A glutamate projects from a helix of the target, a DNA-binding protein from Bacilli, amid a surface of helices, loops and strands that faces a 116-residue nanobody. Every structure and outcome described here is a computational prediction, and none has been tested at the bench.

Target sequence: MMLLPIRSRVLHFIATEKSAHITEVMAGLEADYGSERQFTRANFVEHLLSLKENGLIDEESHLMTEEGDLQIVYAINDEGINTINKYLPKKWRLNG

Starting nanobody: EVQLVESGGGLVQAGGSLRLSCAASGSDFSISTVGWYRQAPGKQRVVVASITAGGVIFYSNSVKGRFTISRDNAKNTVYLQMNSLKPEDTAVYYCWLRDDRGTFYWGQGTQVTVSS

Structure prediction before any mutation:
């Protein structure tokens, strides 16, 4: 089964969960992508920022970890859903 | 309006167990991420565990292997099974729900006290 490019899969994960922060995204994708060299927190920060800058997800809230790290919660928006339904392969689409 | 009601807290000896429950109403629980914060005396509230609608689970490092989060969508309830409790786990535990827009709601909290 062919996997989506990681950034597209990040968008899809956030769309299906409605919202997520980076730790949830990485936990959800580990089974499919976790052995790849590019499966790093730094690369996932870049994926999320790119999706936000392209207007596909929004920064909505945050939480604090025990280590004192602030984690931004991103929520899917209408443009993100629209992008999935127009451009991803049919089996990944959310409109049917 | 979203309401979250925690229960199951109490006093327990170190090494013991407690099970926390949180009943949610006023939101679509099945599409929400739910979880637990705790706040120890003099410290900030911090995330302990969460479970997404799709079943993706997170634990903080200090509780991994000892605590288990689960959810029952039919009952709109999230649970936290706490095993091998330590005095450092003493805190007020808050249930929270993150809705489809990413907004957090939380309950009033339940006290957990672990004596040595």
């Amino acid at each position: 089964m062919m996997l989506l490019p990681i950034r597209s899969r990040v968008l899809h994960f956030i769309a299906t969960e409605k919202s997520a922060h980076i730790t949830e995204v990485m936990a959800g994708l580990e089974a499919d992508y976790g052995s790849e060299r590019q499966f790093t927190r730094a690369n996932f920060v870049e994926h999320l920022l790119s999706l936000k800058e392209n207007g596909l997800i929004d920064e909505e809230s945050h939480l604090m970890t025990e280590e004192g790290d602030l984690q931004i919660v991103y929520a899917i928006n209408d443009e993100g859903i629209n992008t999935i339904n127009k451009y991803l392969p049919k089996k990944w689409r959310l409109n049917g | 309006e979203v309401q979250l009601v925690e229960s199951g807290g109490g006093l327990v000896q170190a090494g013991g167990s407690l099970r926390l429950s949180c009943a949610a109403s006023g939101s679509d629980f099945s599409i929400s991420t739910v979880g637990w914060y705790r706040q120890a005396p003099g410290k900030q509230r911090v995330v302990v565990a969460s479970i997404t609608a799709g079943g993706v689970i997170f634990y903080s490092n200090s509780v991994k292997g000892r605590f288990t989060i689960s959810r029952d969508n039919a009952k709109n309830t999230v649970y936290l099974q706490m095993n091998s409790l330590k005095p450092e786990d003493t805190a007020v535990y808050y249930c929270w729900l993150r809705d489809d827009r990413g907004t957090f709601y939380w309950g009033q909290g339940t006290q957990v006290t672990v004596s040595s």

Numbering runs sequentially along each chain and follows no antibody scheme. The glutamate is target Glu24, which forms a salt bridge with binder Arg98 in CDR3. CDR2 lies against the helical surface around target Glu17, and the framework meets target Leu63 to Glu66. Each mutant is made from the baseline, the best design so far, which at first is the starting nanobody.

In S50E+G102I, the swaps replace CDR2 Ser50, which grazes target Glu24, and CDR3 Gly102, whose backbone hydrogen-bonds to target Ser61. One would expect this mutant to bind far more weakly than the baseline. No reliable pose emerges. Repulsion between the two glutamates or crowding by isoleucine could be responsible.

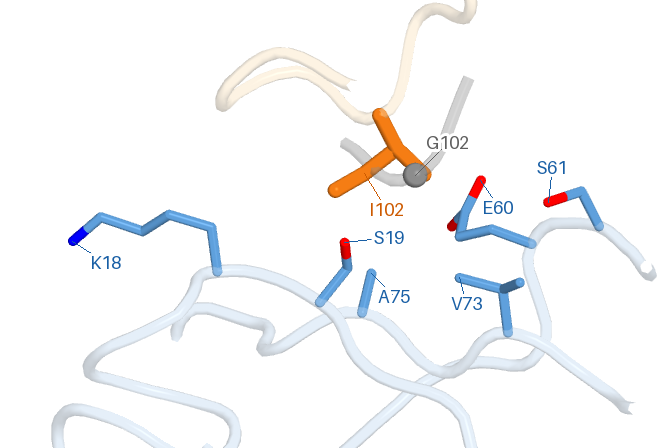
The G102I swap, with the old residue in gray, the new one in orange and target residues, including Glu60 and Ser61, in blue. Only one of the repeated predictions is pictured each time, with dashes for its possible hydrogen bonds; a bond that most other predictions lack is treated as absent in the text.

R98Q+F104A alters two CDR3 residues. Besides its salt bridge, Arg98 hydrogen-bonds to target Ser19 and rests on Val73, while Phe104 covers target Ser61, Leu63 and Val73. The predicted effect on binding is a large reduction. The nanobody cannot be placed with confidence, and the loss of charge cannot be separated from the loss of the ring.

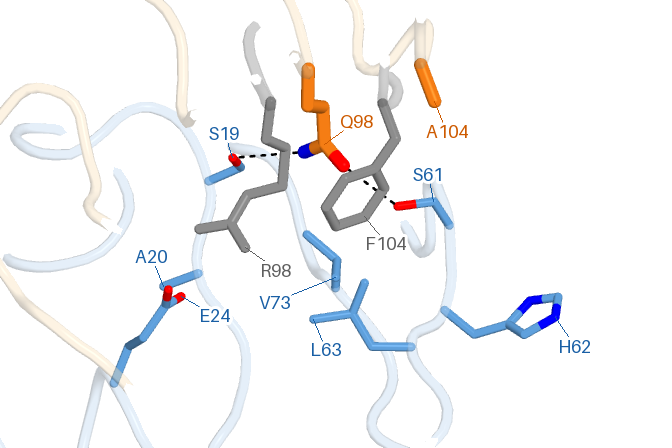
R98Q+F104A with target Ser19, Glu24, Ser61, Leu63 and Val73.

S50N puts a neutral amide in place of the serine bordering target Glu24. Computed against the baseline, the outcome is flat. Asn50 hydrogen-bonds to that glutamate, but the bond may only repay the cost of stripping water from both groups.

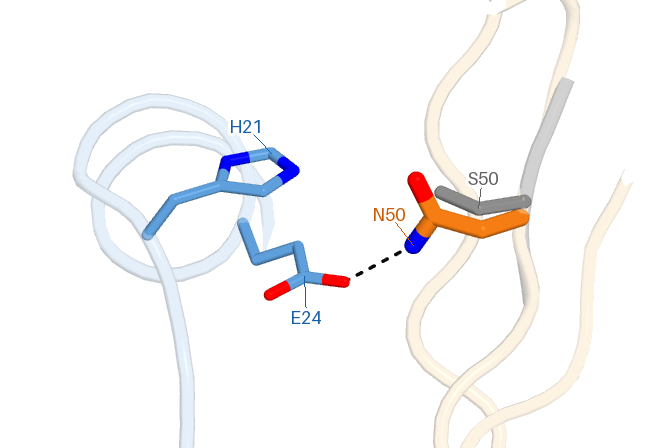
S50N beside target His21 and Glu24.

I31L+G102A changes CDR1 Ile31, which brushes target Glu17 and Lys18, and the glycine bonded to target Ser61. One would expect binding about as tight as the baseline's. Leu31 stays peripheral, while Ala102 keeps the backbone bond and touches target Glu60, suggesting room for a methyl group.

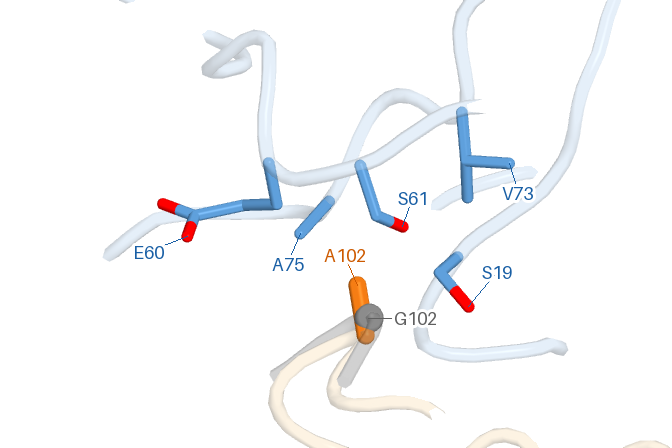
G102A near target Glu60, Ser61 and Val73.

V56R replaces a CDR2 valine seated on target Phe13, Ala27 and Gly28. Its modelled effect is to reduce binding. Arg56 bonds to the backbone of target Ala27 but leaves Phe13, and binder Thr52 and Ala53 lose their bonds to target Glu17. A long, charged side chain seems to unsettle the loop on this nonpolar patch.

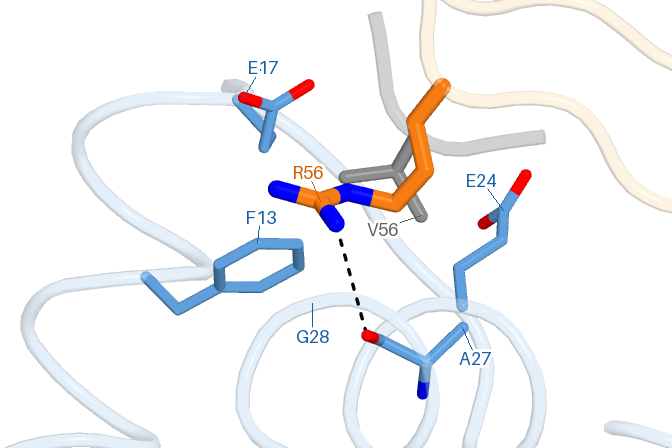
V56R with target Phe13, Glu17, Ala27 and Gly28.

T52S+R98K makes two conservative swaps. Thr52 in CDR2 bonds to target Glu17 and touches Glu24, while Arg98 links target Ser19 and Glu24. The computed outcome is strongly negative, with no dependable pose. Lysine keeps the charge but may be unable to reproduce arginine's spread of hydrogen bonds, although Ser52 could also contribute.

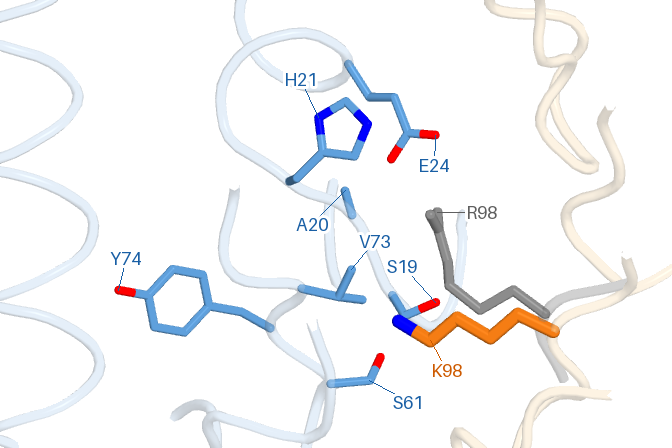
R98K, laid onto the baseline's pose, with target Ser19, Glu24 and Val73.

R98P changes only the arginine that reaches target Ser19, Glu24 and Val73. One would expect much weaker binding, and the pose is again uncertain. Proline removes the charged, hydrogen-bonding side chain and may also distort CDR3.

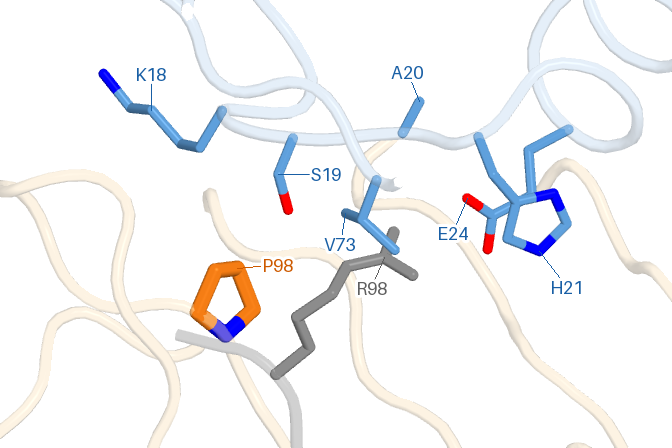
R98P with target Ser19, Ala20, Glu24 and Val73.

T52S+A53W+D99L replaces two CDR2 residues bonded to target Glu17, Ala53 through its backbone, and a CDR3 aspartate that skims target Ser19. The predicted effect is reduced binding. Without a trustworthy pose, the contacts cannot show which swap matters.

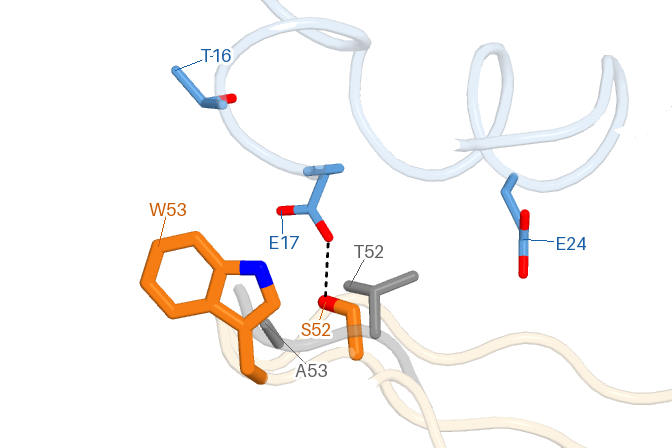
T52S+A53W near target Thr16, Glu17 and Glu24.

D99G+F104S removes that same aspartate near target Ser19, along with the ring lying on target Ser61, Leu63 and Val73. The computed outcome is positive for binding, and this mutant becomes the baseline. Ser104 makes no lasting contact and framework packing on target Leu63 lapses, but the backbone of binder Arg101 now bonds to target Glu60. Glycine may let CDR3 settle differently, though neither swap is tested alone here.

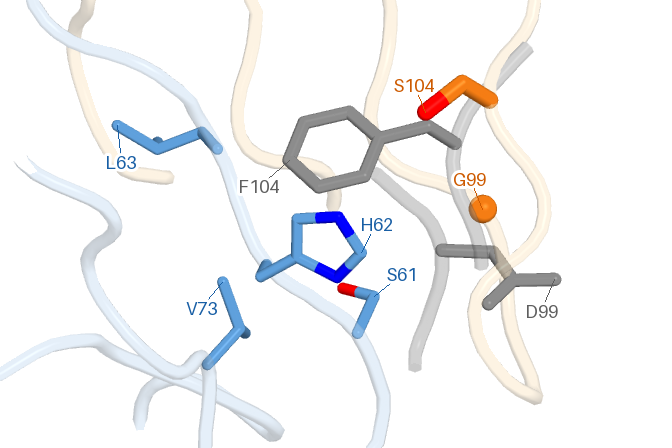
D99G+F104S with target Ser61, His62, Leu63 and Val73.

A53I enlarges the alanine whose backbone bonds to target Glu17. One would expect tighter binding, and the swap is carried forward. Ile53 retains the bond and lies against target Glu17 and Lys18, probably using the hydrocarbon stems of these charged residues as a packing surface.

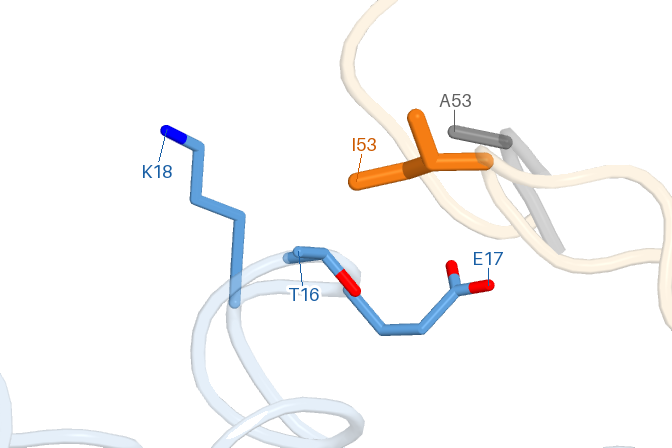
A53I beside target Thr16, Glu17 and Lys18.

G99S gives a side chain to the CDR3 glycine, which only grazes target Glu60. The modelled effect on binding is a steep drop. Ser99 lies marginally against target Ser19, and binder Arg101 loses its bond to target Glu60, although contacts with target Lys18 and Ser19 return. This suggests that glycine matters through the loop shape it permits.

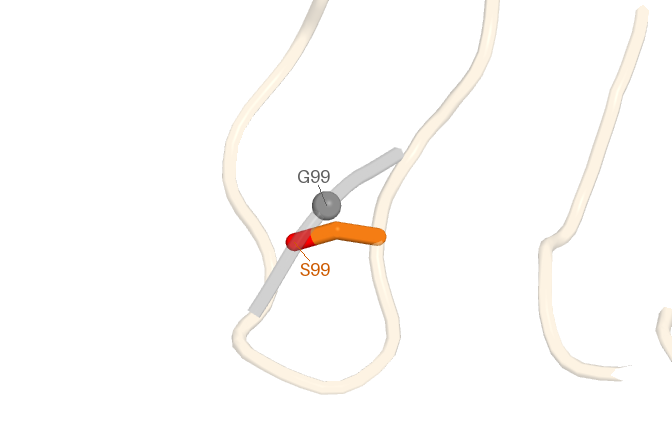
G99S, with no target residue near enough to be drawn.

V56G strips the side chain from the valine on target Phe13, Ala27 and Gly28. Computed against the baseline, the outcome is strongly negative. Gly56 scarcely reaches the patch, and even the backbone bond between framework Val47 and target Met64 disappears. Together with V56R, this points to a need for compact nonpolar bulk.

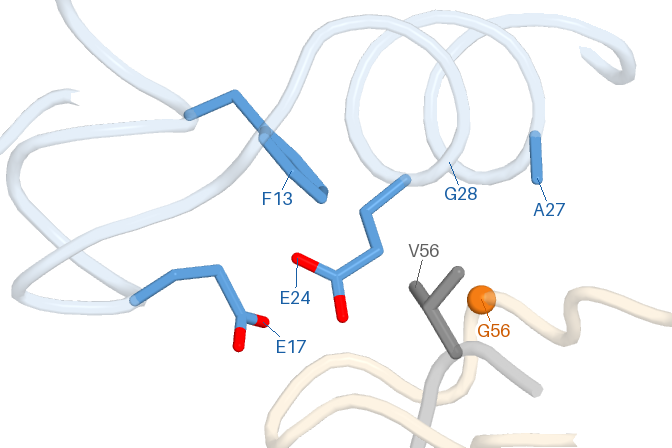
V56G with target Phe13, Ala27 and Gly28.

I53K+I57T+R101D replaces Ile53, lying on target Glu17 and Lys18; Ile57, bordering target Ala27; and Arg101, bonded to target Glu60. One would expect far weaker binding. Lys53 bonds to the backbone of target Thr16 but leaves Lys18, and Asp101 loses the backbone bond. Both new charges sit near like charges on the target, so either may be repelled.

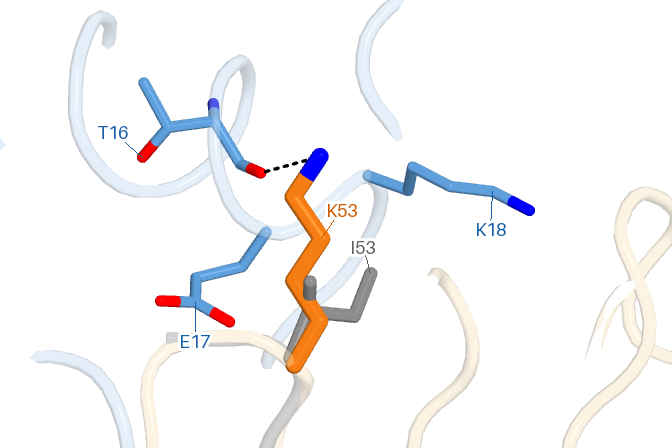
I53K beside target Thr16, Glu17 and Lys18.

T52N+I57F+R101L changes the threonine touching target Glu17 and Glu24, plus the same two residues near target Ala27 and Glu60. The predicted effect is a large loss of binding. Asn52 still bonds to target Glu17 but no longer touches Glu24, Phe57 stays marginal, and Leu101 keeps the backbone bond. Such modest contact changes do not explain the size of the loss.

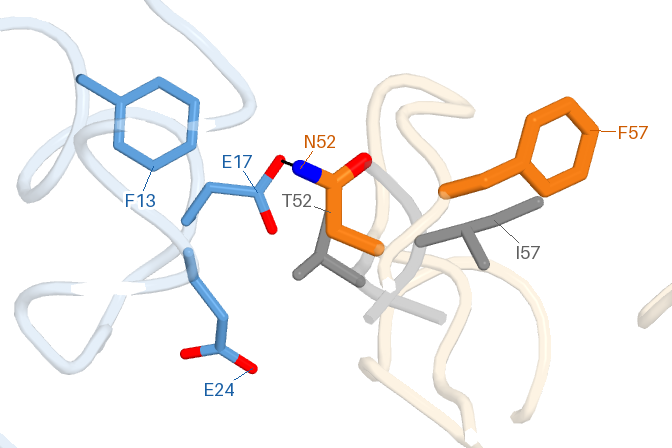
T52N+I57F with target Phe13, Glu17 and Glu24.

T52I+F58L+G99S alters that threonine again, along with CDR2 Phe58, which rests on target Thr23, and the glycine near target Glu60. The computed outcome is negative. Ile52 trades its hydrogen bond for contact with target Phe13, and Leu58 adds target Glu24, while binder Val56 slips off target Phe13 and Gly28. Since G99S alone is strongly unfavorable, the CDR2 swaps need not be at fault.

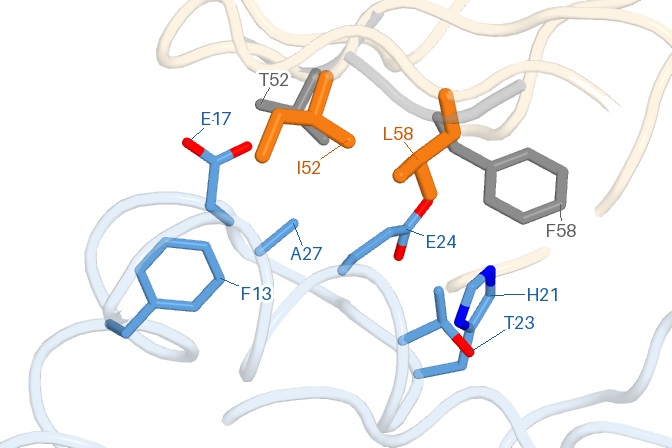
T52I+F58L with target Phe13, Glu17, Thr23 and Glu24.

T52M+F58V+S104F replaces the threonine bonded to target Glu17, the ring on target Thr23, and a serine with no stable partner. One would expect much tighter binding, and all three swaps enter the baseline. Met52 spans target Phe13, Glu17, Ala20 and Glu24; Val58 touches target Thr23 and Glu24; and the restored Phe104 covers target Ser61 and Val73. Binder Arg98 and Gly102 regain bonds to target Ser19 and Ser61, respectively. Broader nonpolar packing plausibly outweighs the lost threonine bond, but no single swap can be credited.

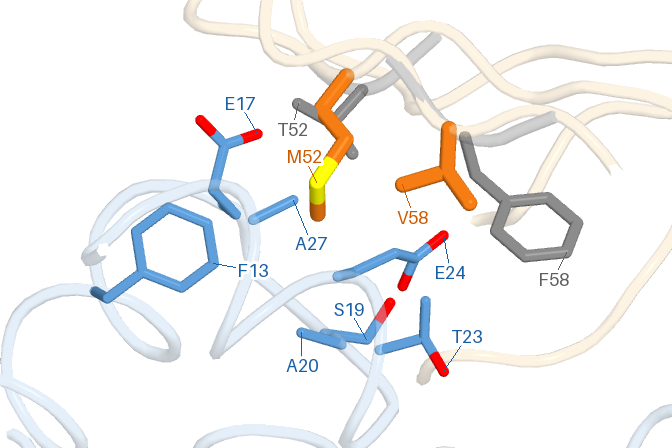
T52M+F58V with target Phe13, Glu17, Ala20, Thr23 and Glu24.

I31L+S50A+R98N changes Ile31, at the edge of target Lys18, and two partners of target Glu24: Arg98 and Ser50, which now hydrogen-bonds to it. The modelled effect is greatly reduced binding. Asn98 keeps a bond to target Ser19, and binder Leu31 and Asp100 engage target Lys18. However, target Glu24 loses both polar partners, the likeliest cause.

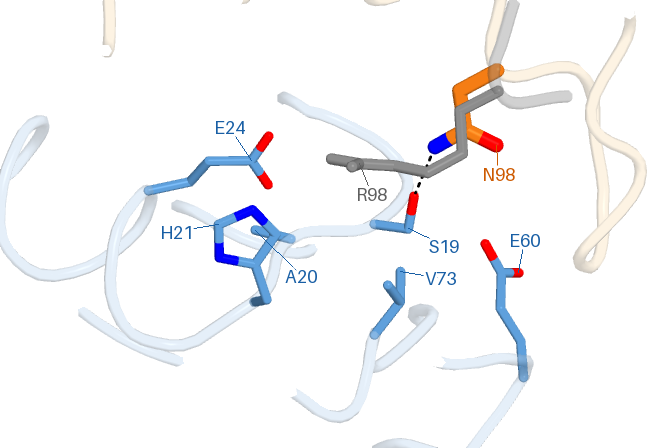
R98N with target Ser19, Glu24 and Val73.

I31Y puts an aromatic ring at the CDR1 position that brushes target Lys18. The computed outcome is flat, so the baseline stands. That lysine gains a bond from the Tyr31 backbone and a salt bridge from binder Asp100, both perhaps too exposed to water to add much.

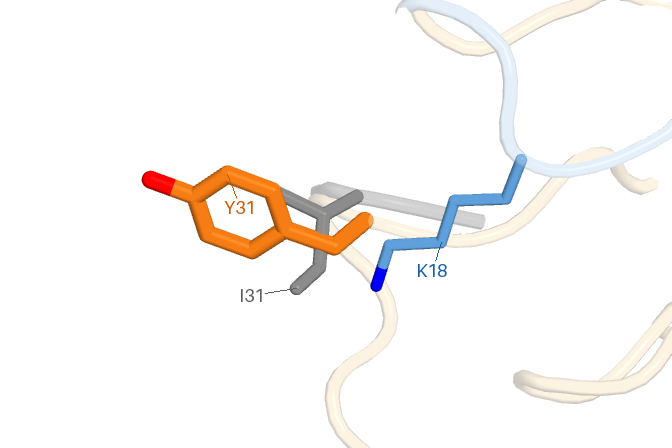
I31Y beside target Lys18.

D100S neutralizes a CDR3 aspartate in glancing contact with target Lys18. One would expect binding about as tight as before, and the swap is not retained. Ser100 rests against the lysine, suggesting that a negative charge is dispensable here.

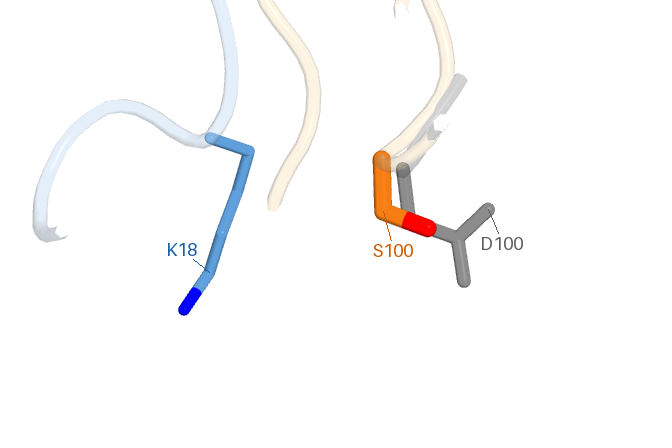
D100S beside target Lys18.

The best design overall is T52M+A53I+F58V+D99G, with Phe104 back in place. It has a confidently modelled interface and is predicted to bind far better than the starting nanobody.

Final sequence: EVQLVESGGGLVQAGGSLRLSCAASGSDFSISTVGWYRQAPGKQRVVVASIMIGGVIVYSNSVKGRFTISRDNAKNTVYLQMNSLKPEDTAVYYCWLRGDRGTFYWGQGTQVTVSS

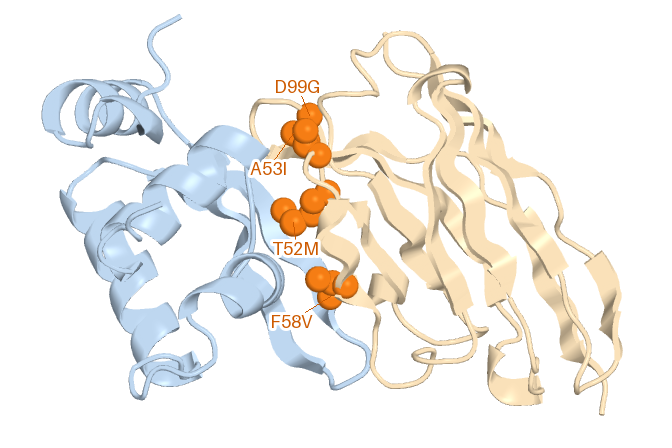
The final complex, with the target in pale blue, the binder in pale orange and side chains that differ from the start as orange spheres.

The predictions favor a binder that surrounds a polar anchor with nonpolar packing. The anchor is Arg98, which ties target Ser19 to Glu24, with Ser50 also bonding to that glutamate; every mutant lacking the arginine fares far worse. Over the target's helical surface, they favor isoleucine at binder position 53, compact valine at 56, and Met52 with Val58, a pair that arrives together with Phe104 on the strands. Position 99 appears to need glycine's backbone freedom. Framework Val46 and Val47 lie along target Leu63 to Glu66, and binder Arg38, Ser60 and Ser62 bond to that last glutamate, though no swap tests them. Binder positions 31 and 100 tolerate the swaps tried without predicted gain. The changes to avoid are replacing Arg98, adding even a serine side chain at 99, emptying position 56 or filling it with arginine and, more tentatively, placing like charges beside target Lys18, Glu24 or Glu60.